# Minibinder design against a GreA/GreB C-terminal domain-containing protein

The target is the transcription elongation factor GreA/GreB C-terminal domain-containing protein from the Parcubacteria group.

Target sequence: MDNLKKSVVSAVIVEIELMISTAEKERQKAIEESQYHKGAMESCYDTFKEEAQYLMAAQDLRIRDLSGTVSALKVLLSKPIIQKERIEPSALVEIEDADNGTRSTYLILSEGGGISCSIDGRSVFTISVTSPLARVLIGLRSGGDVELNVGTTKKYFTVVSVS

Starting binder sequence: MESFFSVSELEGGLISAAAGKGLLDSEWVKEVIEGLRKIREAIRKLREARENGEISEEEFEELKYKIYRKLAHQLDLYNEAILYLEISQN

Co-folded model of the target and the binder:
Amino acid sequence: MDNLKKSVVSAVIVEIELMISTAEKERQKAIEESQYHKGAMESCYDTFKEEAQYLMAAQDLRIRDLSGTVSALKVLLSKPIIQKERIEPSALVEIEDADNGTRSTYLILSEGGGISCSIDGRSVFTISVTSPLARVLIGLRSGGDVELNVGTTKKYFTVVSVS
Amino acid sequence: MESFFSVSELEGGLISAAAGKGLLDSEWVKEVIEGLRKIREAIRKLREARENGEISEEEFEELKYKIYRKLAHQLDLYNEAILYLEISQN
Repeated sequence: MDNLKKSVVSAVIVEIELMISTAEKERQKAIEESQYHKGAMESCYDTFKEEAQYLMAAQDLRIRDLSGTVSALKVLLSKPIIQKERIEPSALVEIEDADNGTRSTYLILSEGGGISCSIDGRSVFTISVTSPLARVLIGLRSGGDVELNVGTTKKYFTVVSVS
Repeated sequence: MESFFSVSELEGGLISAAAGKGLLDSEWVKEVIEGLRKIREAIRKLREARENGEISEEEFEELKYKIYRKLAHQLDLYNEAILYLEISQN
């Protein structure tokens, strides 16, 4: 039984729930600021209002997506952890930088990337399945080699564990 | 003021943060910046198509929702990039 993965998933749920509460307050604040800009008559003000409306609507959709992510993670917690050989969505992945030995730990999610938490002194980050890093990780196994382009050079990592 | 928070401000904020860390050349950061630029362009093109009579009001609303959905996803990618920049400082 991999108790680390359950601990990580639990911590991510707590953090996402905080983000939902914060995003709800920020959405309400954006609605109030959009009303403050009423009466703008020029295209410059129309552009600000236009982008603000898109952002408010996008935040609303993001709140709904984050709630779905919480639900999916709670289902994951309710079941025994099944060891997976290949990296796929919901995987907890540790990689090691070939140059300096630094280890990084990621939870791969369909939605809800960009979240940081700490478990027993270990930093864990969520990344979405469409992120550049997740795209090179998906399908690999423990022991697999990862190549990531950084500017004009390549960086190399090894997949240490998948759970 | 979060409601005046435009997509161009997200783009500018990410560029500024990446420049301050010397990571503007990161492929990850460049992809996220380009995604924000494409959303801004999509917003502009959709408005122009409506103004030029090229699409109906129903088509406008459908395409606008697709942009909302893409922007919601792009916000997650933006947050990932900001977090990466915060933890990648040497």

All structures and binding outcomes here are computed predictions, not measurements.

## Variant 1: F to V at position 5, S to D at position 26

Predicted binding improves after these substitutions, and the variant becomes the current lead. Binder loop residue S26 has no steady partner, whereas D26 hydrogen-bonds to the backbone of target G151. Both F5 and V5 only graze the target, so the new bond is the likelier cause, though neither substitution is tested alone.

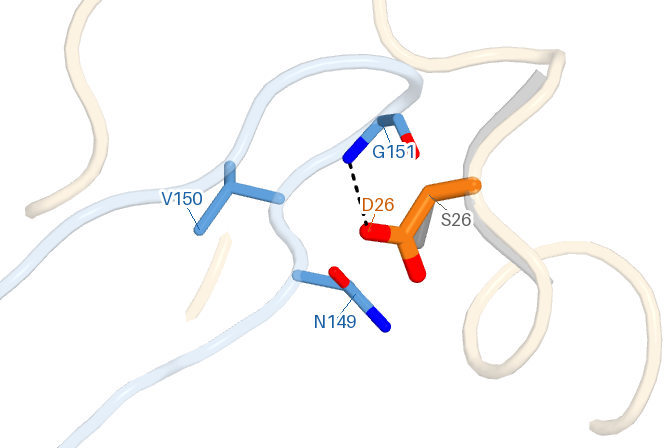
S to D at position 26 near target N149, V150 and G151 (blue), with the old side chain (gray) overlaid on the pose of the new one (orange). Here and below, any dashes link polar atoms that lie close in one sampled model; the description keeps to bonds found in a majority of the models.

## Variant 2: I to Y at position 67, L to I at position 71

Once these substitutions are in the sequence, modelled affinity is lower, and the current lead stays. Both third-helix positions still rest against target Y54, but I71 loses leucine's contact with target L55, and binder L10 also leaves that residue. Isoleucine branches nearer the backbone and may fit this hydrophobic patch less well.

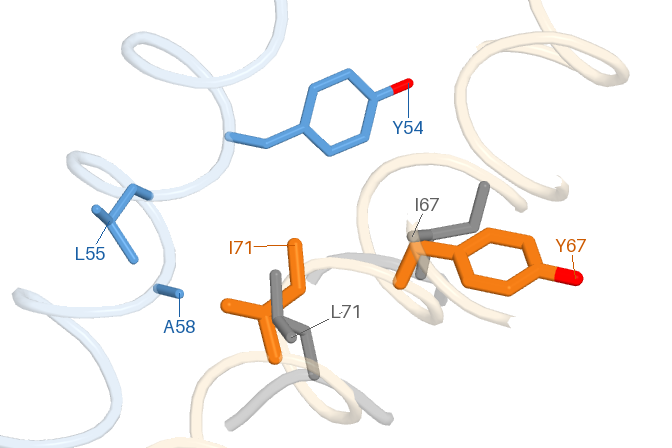
I to Y at position 67 and L to I at position 71, with target Y54, L55 and A58.

## Variant 3: S to T at position 6, R to A at position 40, L to Q at position 83

Given these substitutions, the variant is expected to roughly equal the current lead, and it is not kept. Binder A40 gives up a salt bridge to target E51, which T6 now touches. Binder Q83 keeps leucine's packing against target G114 and F125 and adds hydrogen bonds to target S116 and the I115 backbone. Gains and losses may cancel, or each may matter little.

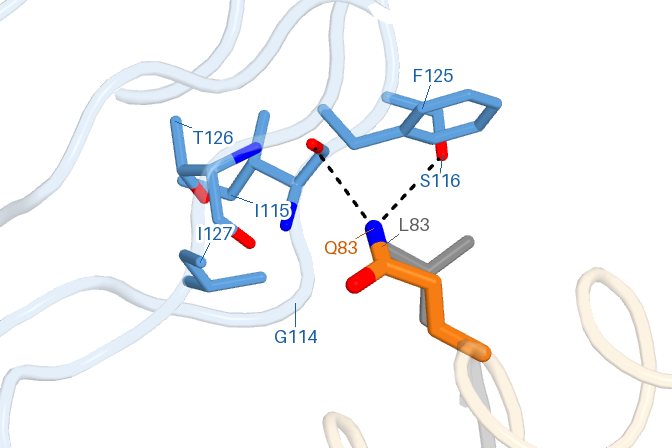
L to Q at position 83, with target G114, I115, S116 and F125.

## Variant 4: V to H at position 5, Y to I at position 68

For this variant, predicted binding is about unchanged, so the current lead stands. Binder H5, like valine, only brushes target L55. Binder I68 adds target A58 and L61 to tyrosine's partners, Y54 and A57. The binder's N-terminal segment meanwhile loses contacts with target F48 and L55, possibly offsetting the broader packing.

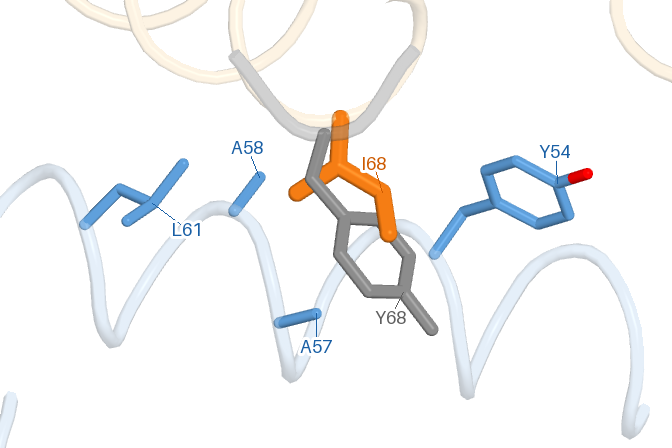
Y to I at position 68, with target Y54, A57, A58 and L61.

## Variant 5: F to Y at position 4, Y to W at position 68, N to F at position 79

Computed binding deteriorates after these substitutions, and they are dropped. Binder Y4 newly reaches target A30, W68 keeps tyrosine's partners, and F79 settles against target R62 and G114, which asparagine only skims. These added contacts do not explain the decline.

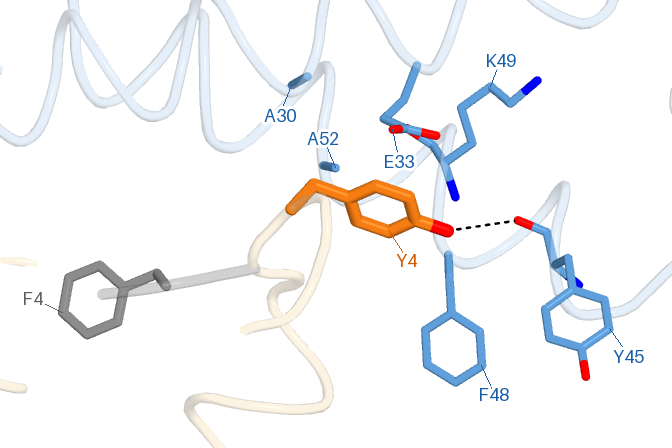
F to Y at position 4 near target A30, E33 and F48, with the old binder overlaid on the new pose.

## Variant 6: S to L at position 6, Y to M at position 65, L to I at position 71

With these substitutions in place, predicted affinity is lower, and none is kept. Binder L6 touches target E51, but neighbouring V7 and S8 lose their backbone hydrogen bonds to it, and M65 largely withdraws from target L61. Binder I71 again misses target L55. The repeat suggests that leucine suits position 71 better, without isolating it.

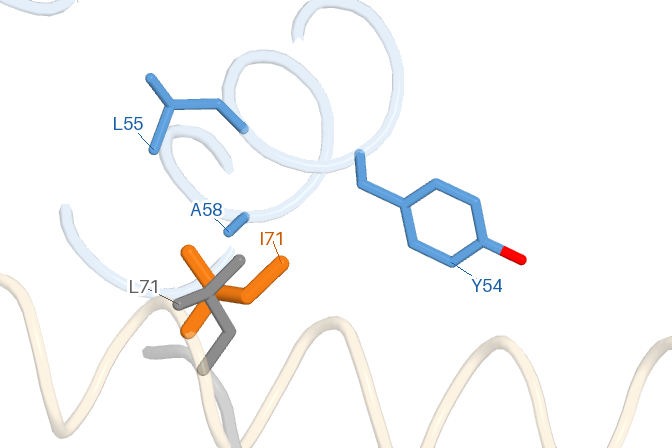
L to I at position 71, with target Y54, L55 and A58.

## Variant 7: V to H at position 5, S to T at position 6

Given this pair, the variant is expected to bind about as well as the current lead, which stays. Binder H5 reaches target E33 and T6 adds target E51, while binder E9, L10 and R40 lose packing. The N-terminal region seems able to trade contacts at little cost.

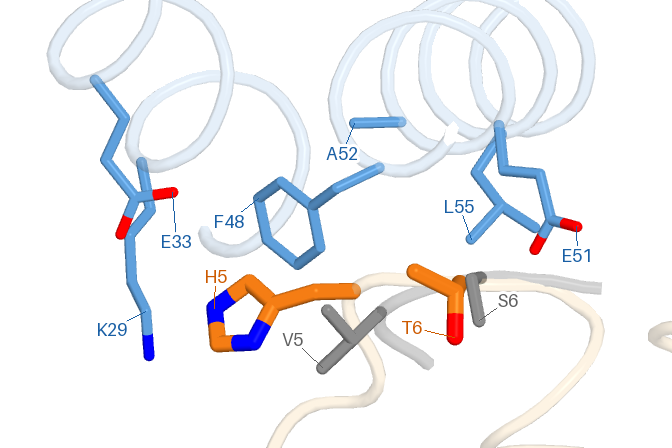
V to H at position 5 and S to T at position 6, with target E33, F48 and E51.

## Variant 8: V to I at position 7, W to F at position 28

For this variant, modelled binding holds about steady, and the current lead remains. Binder I7 reproduces valine's contacts with target E51 and L55. Binder F28 keeps target P132 but gives up S131, suggesting that tryptophan's larger ring is dispensable.

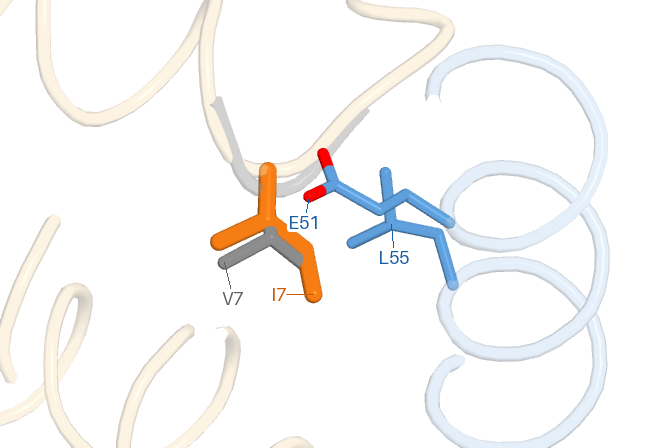
V to I at position 7, with target E51 and L55.

## Variant 9: M to H at position 1, E to A at position 80

Predicted binding deteriorates sharply after these substitutions, which are discarded. Position 1 has no lasting target contact in either form. Binder E80, in the third helix, lies against target G113, G114 and I127 and hydrogen-bonds to the backbone and side chain of target S128. Alanine, short and without a carboxylate, loses all of this, which probably explains the drop.

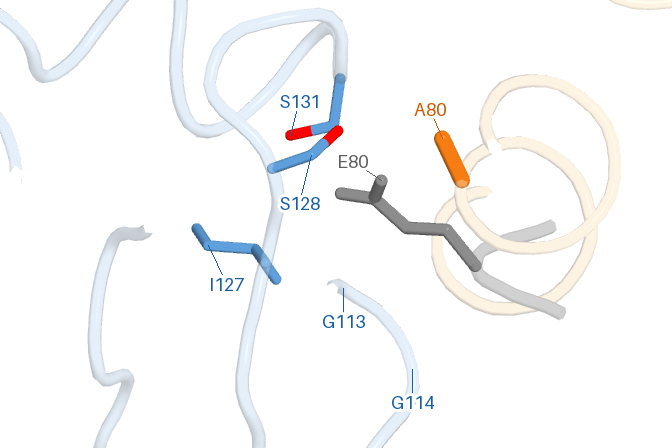
E to A at position 80, with target G113, G114, I127 and S128.

## Variant 10: D to E at position 26, I to L at position 43, Y to R at position 84

Once these substitutions are present, computed affinity is much lower, and the current lead stays. The longer E26 loses aspartate's hydrogen bond to target G151, L43 loses target E50, and R84 abandons tyrosine's light contact with target N149 to G151. Binder D76 also ends up near the like-charged target E111. Any of these changes could contribute.

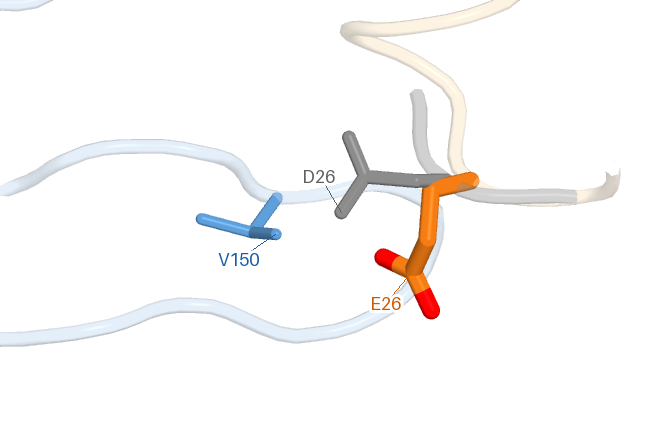
D to E at position 26 near target V150, with the old binder overlaid on the new pose.

## Variant 11: S to K at position 8, R to K at position 69

Given these lysines, the variant is expected to roughly match the current lead, and it is set aside. Binder K8 keeps the backbone hydrogen bond to target E51 but lacks serine's side-chain bond. Binder K69 still touches target L61 but loses arginine's salt bridge to target D65. Neither lost interaction appears essential.

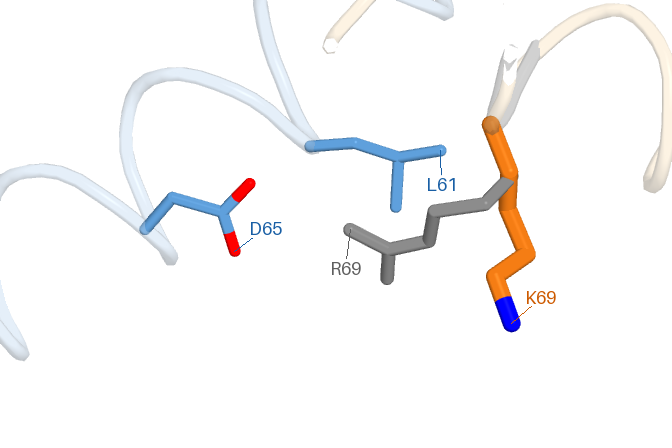
R to K at position 69, with target L61 and D65.

## Variant 12: W to I at position 28, K to V at position 64, Y to I at position 68

For this variant, predicted binding improves, and it becomes the current lead. In the second helix, I28 keeps target P132 and exchanges S131 for the hydrophobic L133 and L148. Binder V64 stays against target Y54, and I68 adds target A58. The pose shifts, with binder D25 replacing D26 in bonding to the target G151 backbone.

Compact aliphatic side chains may fit these nonpolar surfaces more closely. I68 brings no net gain in variant 4, so the benefit may depend on its companions.

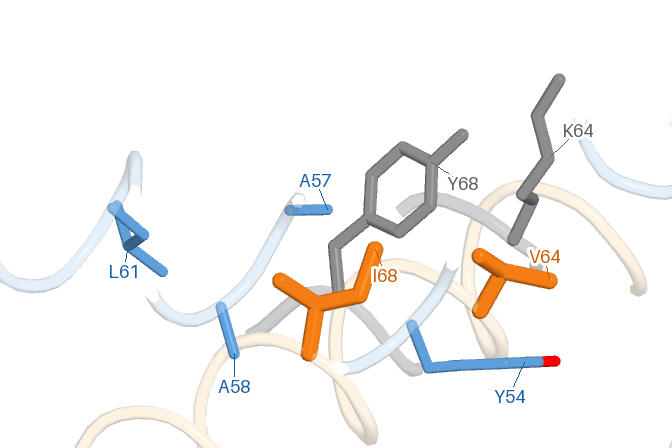
Y to I at position 68 and K to V at position 64, with target Y54, A57, A58 and L61.

## Variant 13: V to H at position 5, N to V at position 79

Modelled binding deteriorates greatly after these substitutions, and both are dropped. Position 5 moves from target L55 to F48, binder D25 loses its bond to target G151, and V79 touches target G114 as asparagine does. Since the previous lead tolerates H5, suspicion falls on valine, a poor helix former, although position 5 may matter more in the shifted pose.

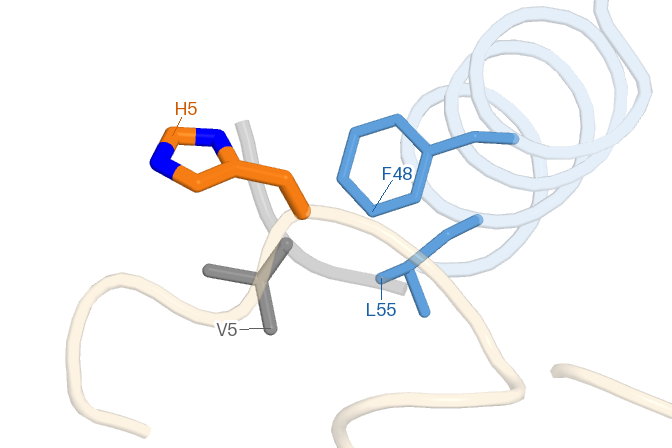
V to H at position 5, with target F48 and L55.

## Variant 14: E to P at position 2, I to W at position 28, S to F at position 88

With these substitutions in the sequence, predicted affinity is lower, and the current lead stays. Position 2 remains peripheral, and F88 gains packing against target L148, V150 and K155. Binder W28 keeps target P132 but loses L133 and L148, and the pose shifts. This fits a preference for isoleucine, though lost N-terminal contacts may also contribute.

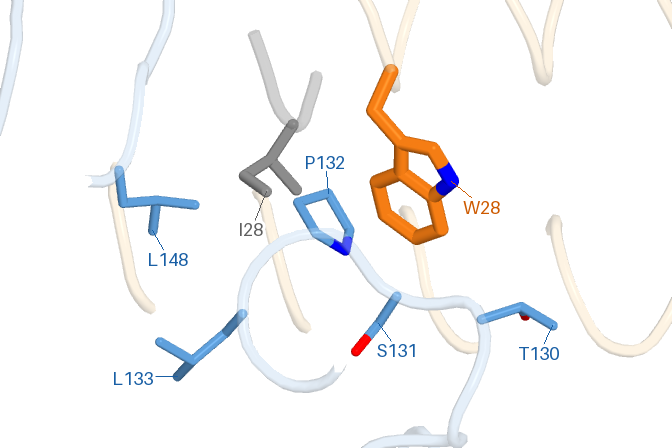
I to W at position 28, with target P132, L133 and L148.

## Variant 15: D to M at position 25, E to P at position 80

Given these substitutions, the variant is expected to fall far short of the current lead, and it is discarded. It cannot be placed reliably on the target, so its contacts are unknown. Proline cannot reproduce glutamate's hydrogen bonds to target S128 and S131 and probably distorts the helix. M25 may also disturb the pairing with target G151.

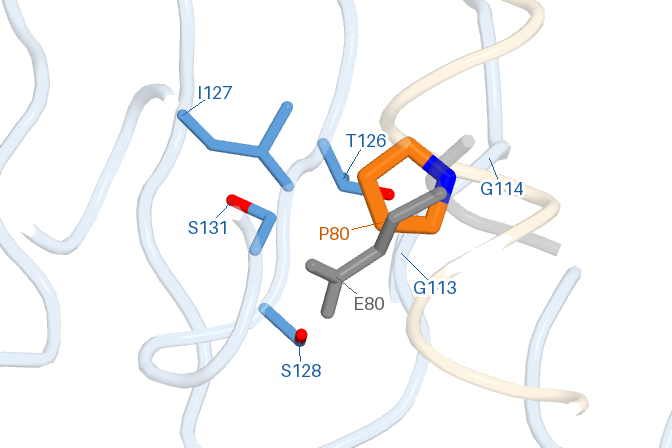
E to P at position 80, with target G113, G114, S128 and S131.

## The final design

Variant 12 is the best overall, carrying V5 and D26 from variant 1 along with I28, V64 and I68. It is predicted to bind far better than the start, through a confidently modelled interface.

Final sequence: MESFVSVSELEGGLISAAAGKGLLDDEIVKEVIEGLRKIREAIRKLREARENGEISEEEFEELVYKIIRKLAHQLDLYNEAILYLEISQN

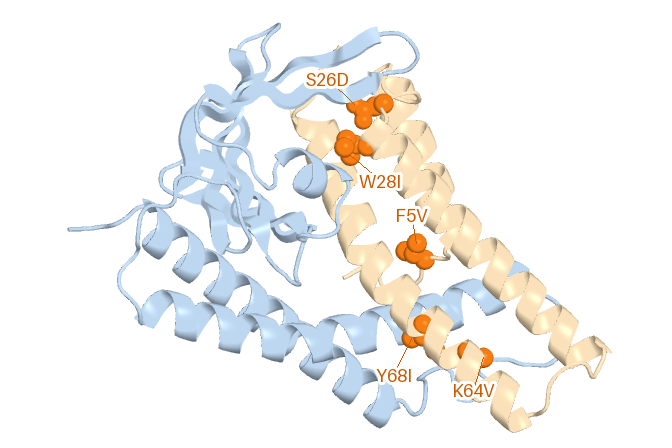
The final complex, with the target pale blue, the binder pale orange and the substituted side chains as orange spheres.

## What this target wants from a binder

The predictions favor aliphatic side chains along the target helix bearing Y54, L55 and A58, supplied by binder V64, I67, I68, L71 and L75. They also favor isoleucine at position 28, facing target P132, L133 and L148.

The best-supported polar anchor is binder E80, bonded to target S128 and S131. Binder D25 and D26 hold the target loop around V150, while binder E31, R47 and D76 form salt bridges with target R135, E50 and R62, respectively, though these bridges are untested by substitution.

The predictions argue against alanine or proline at position 80. Less certainly, because substitutions come in groups, they disfavor isoleucine at 71, valine or phenylalanine at 79, glutamate at 26 and a return to tryptophan at 28.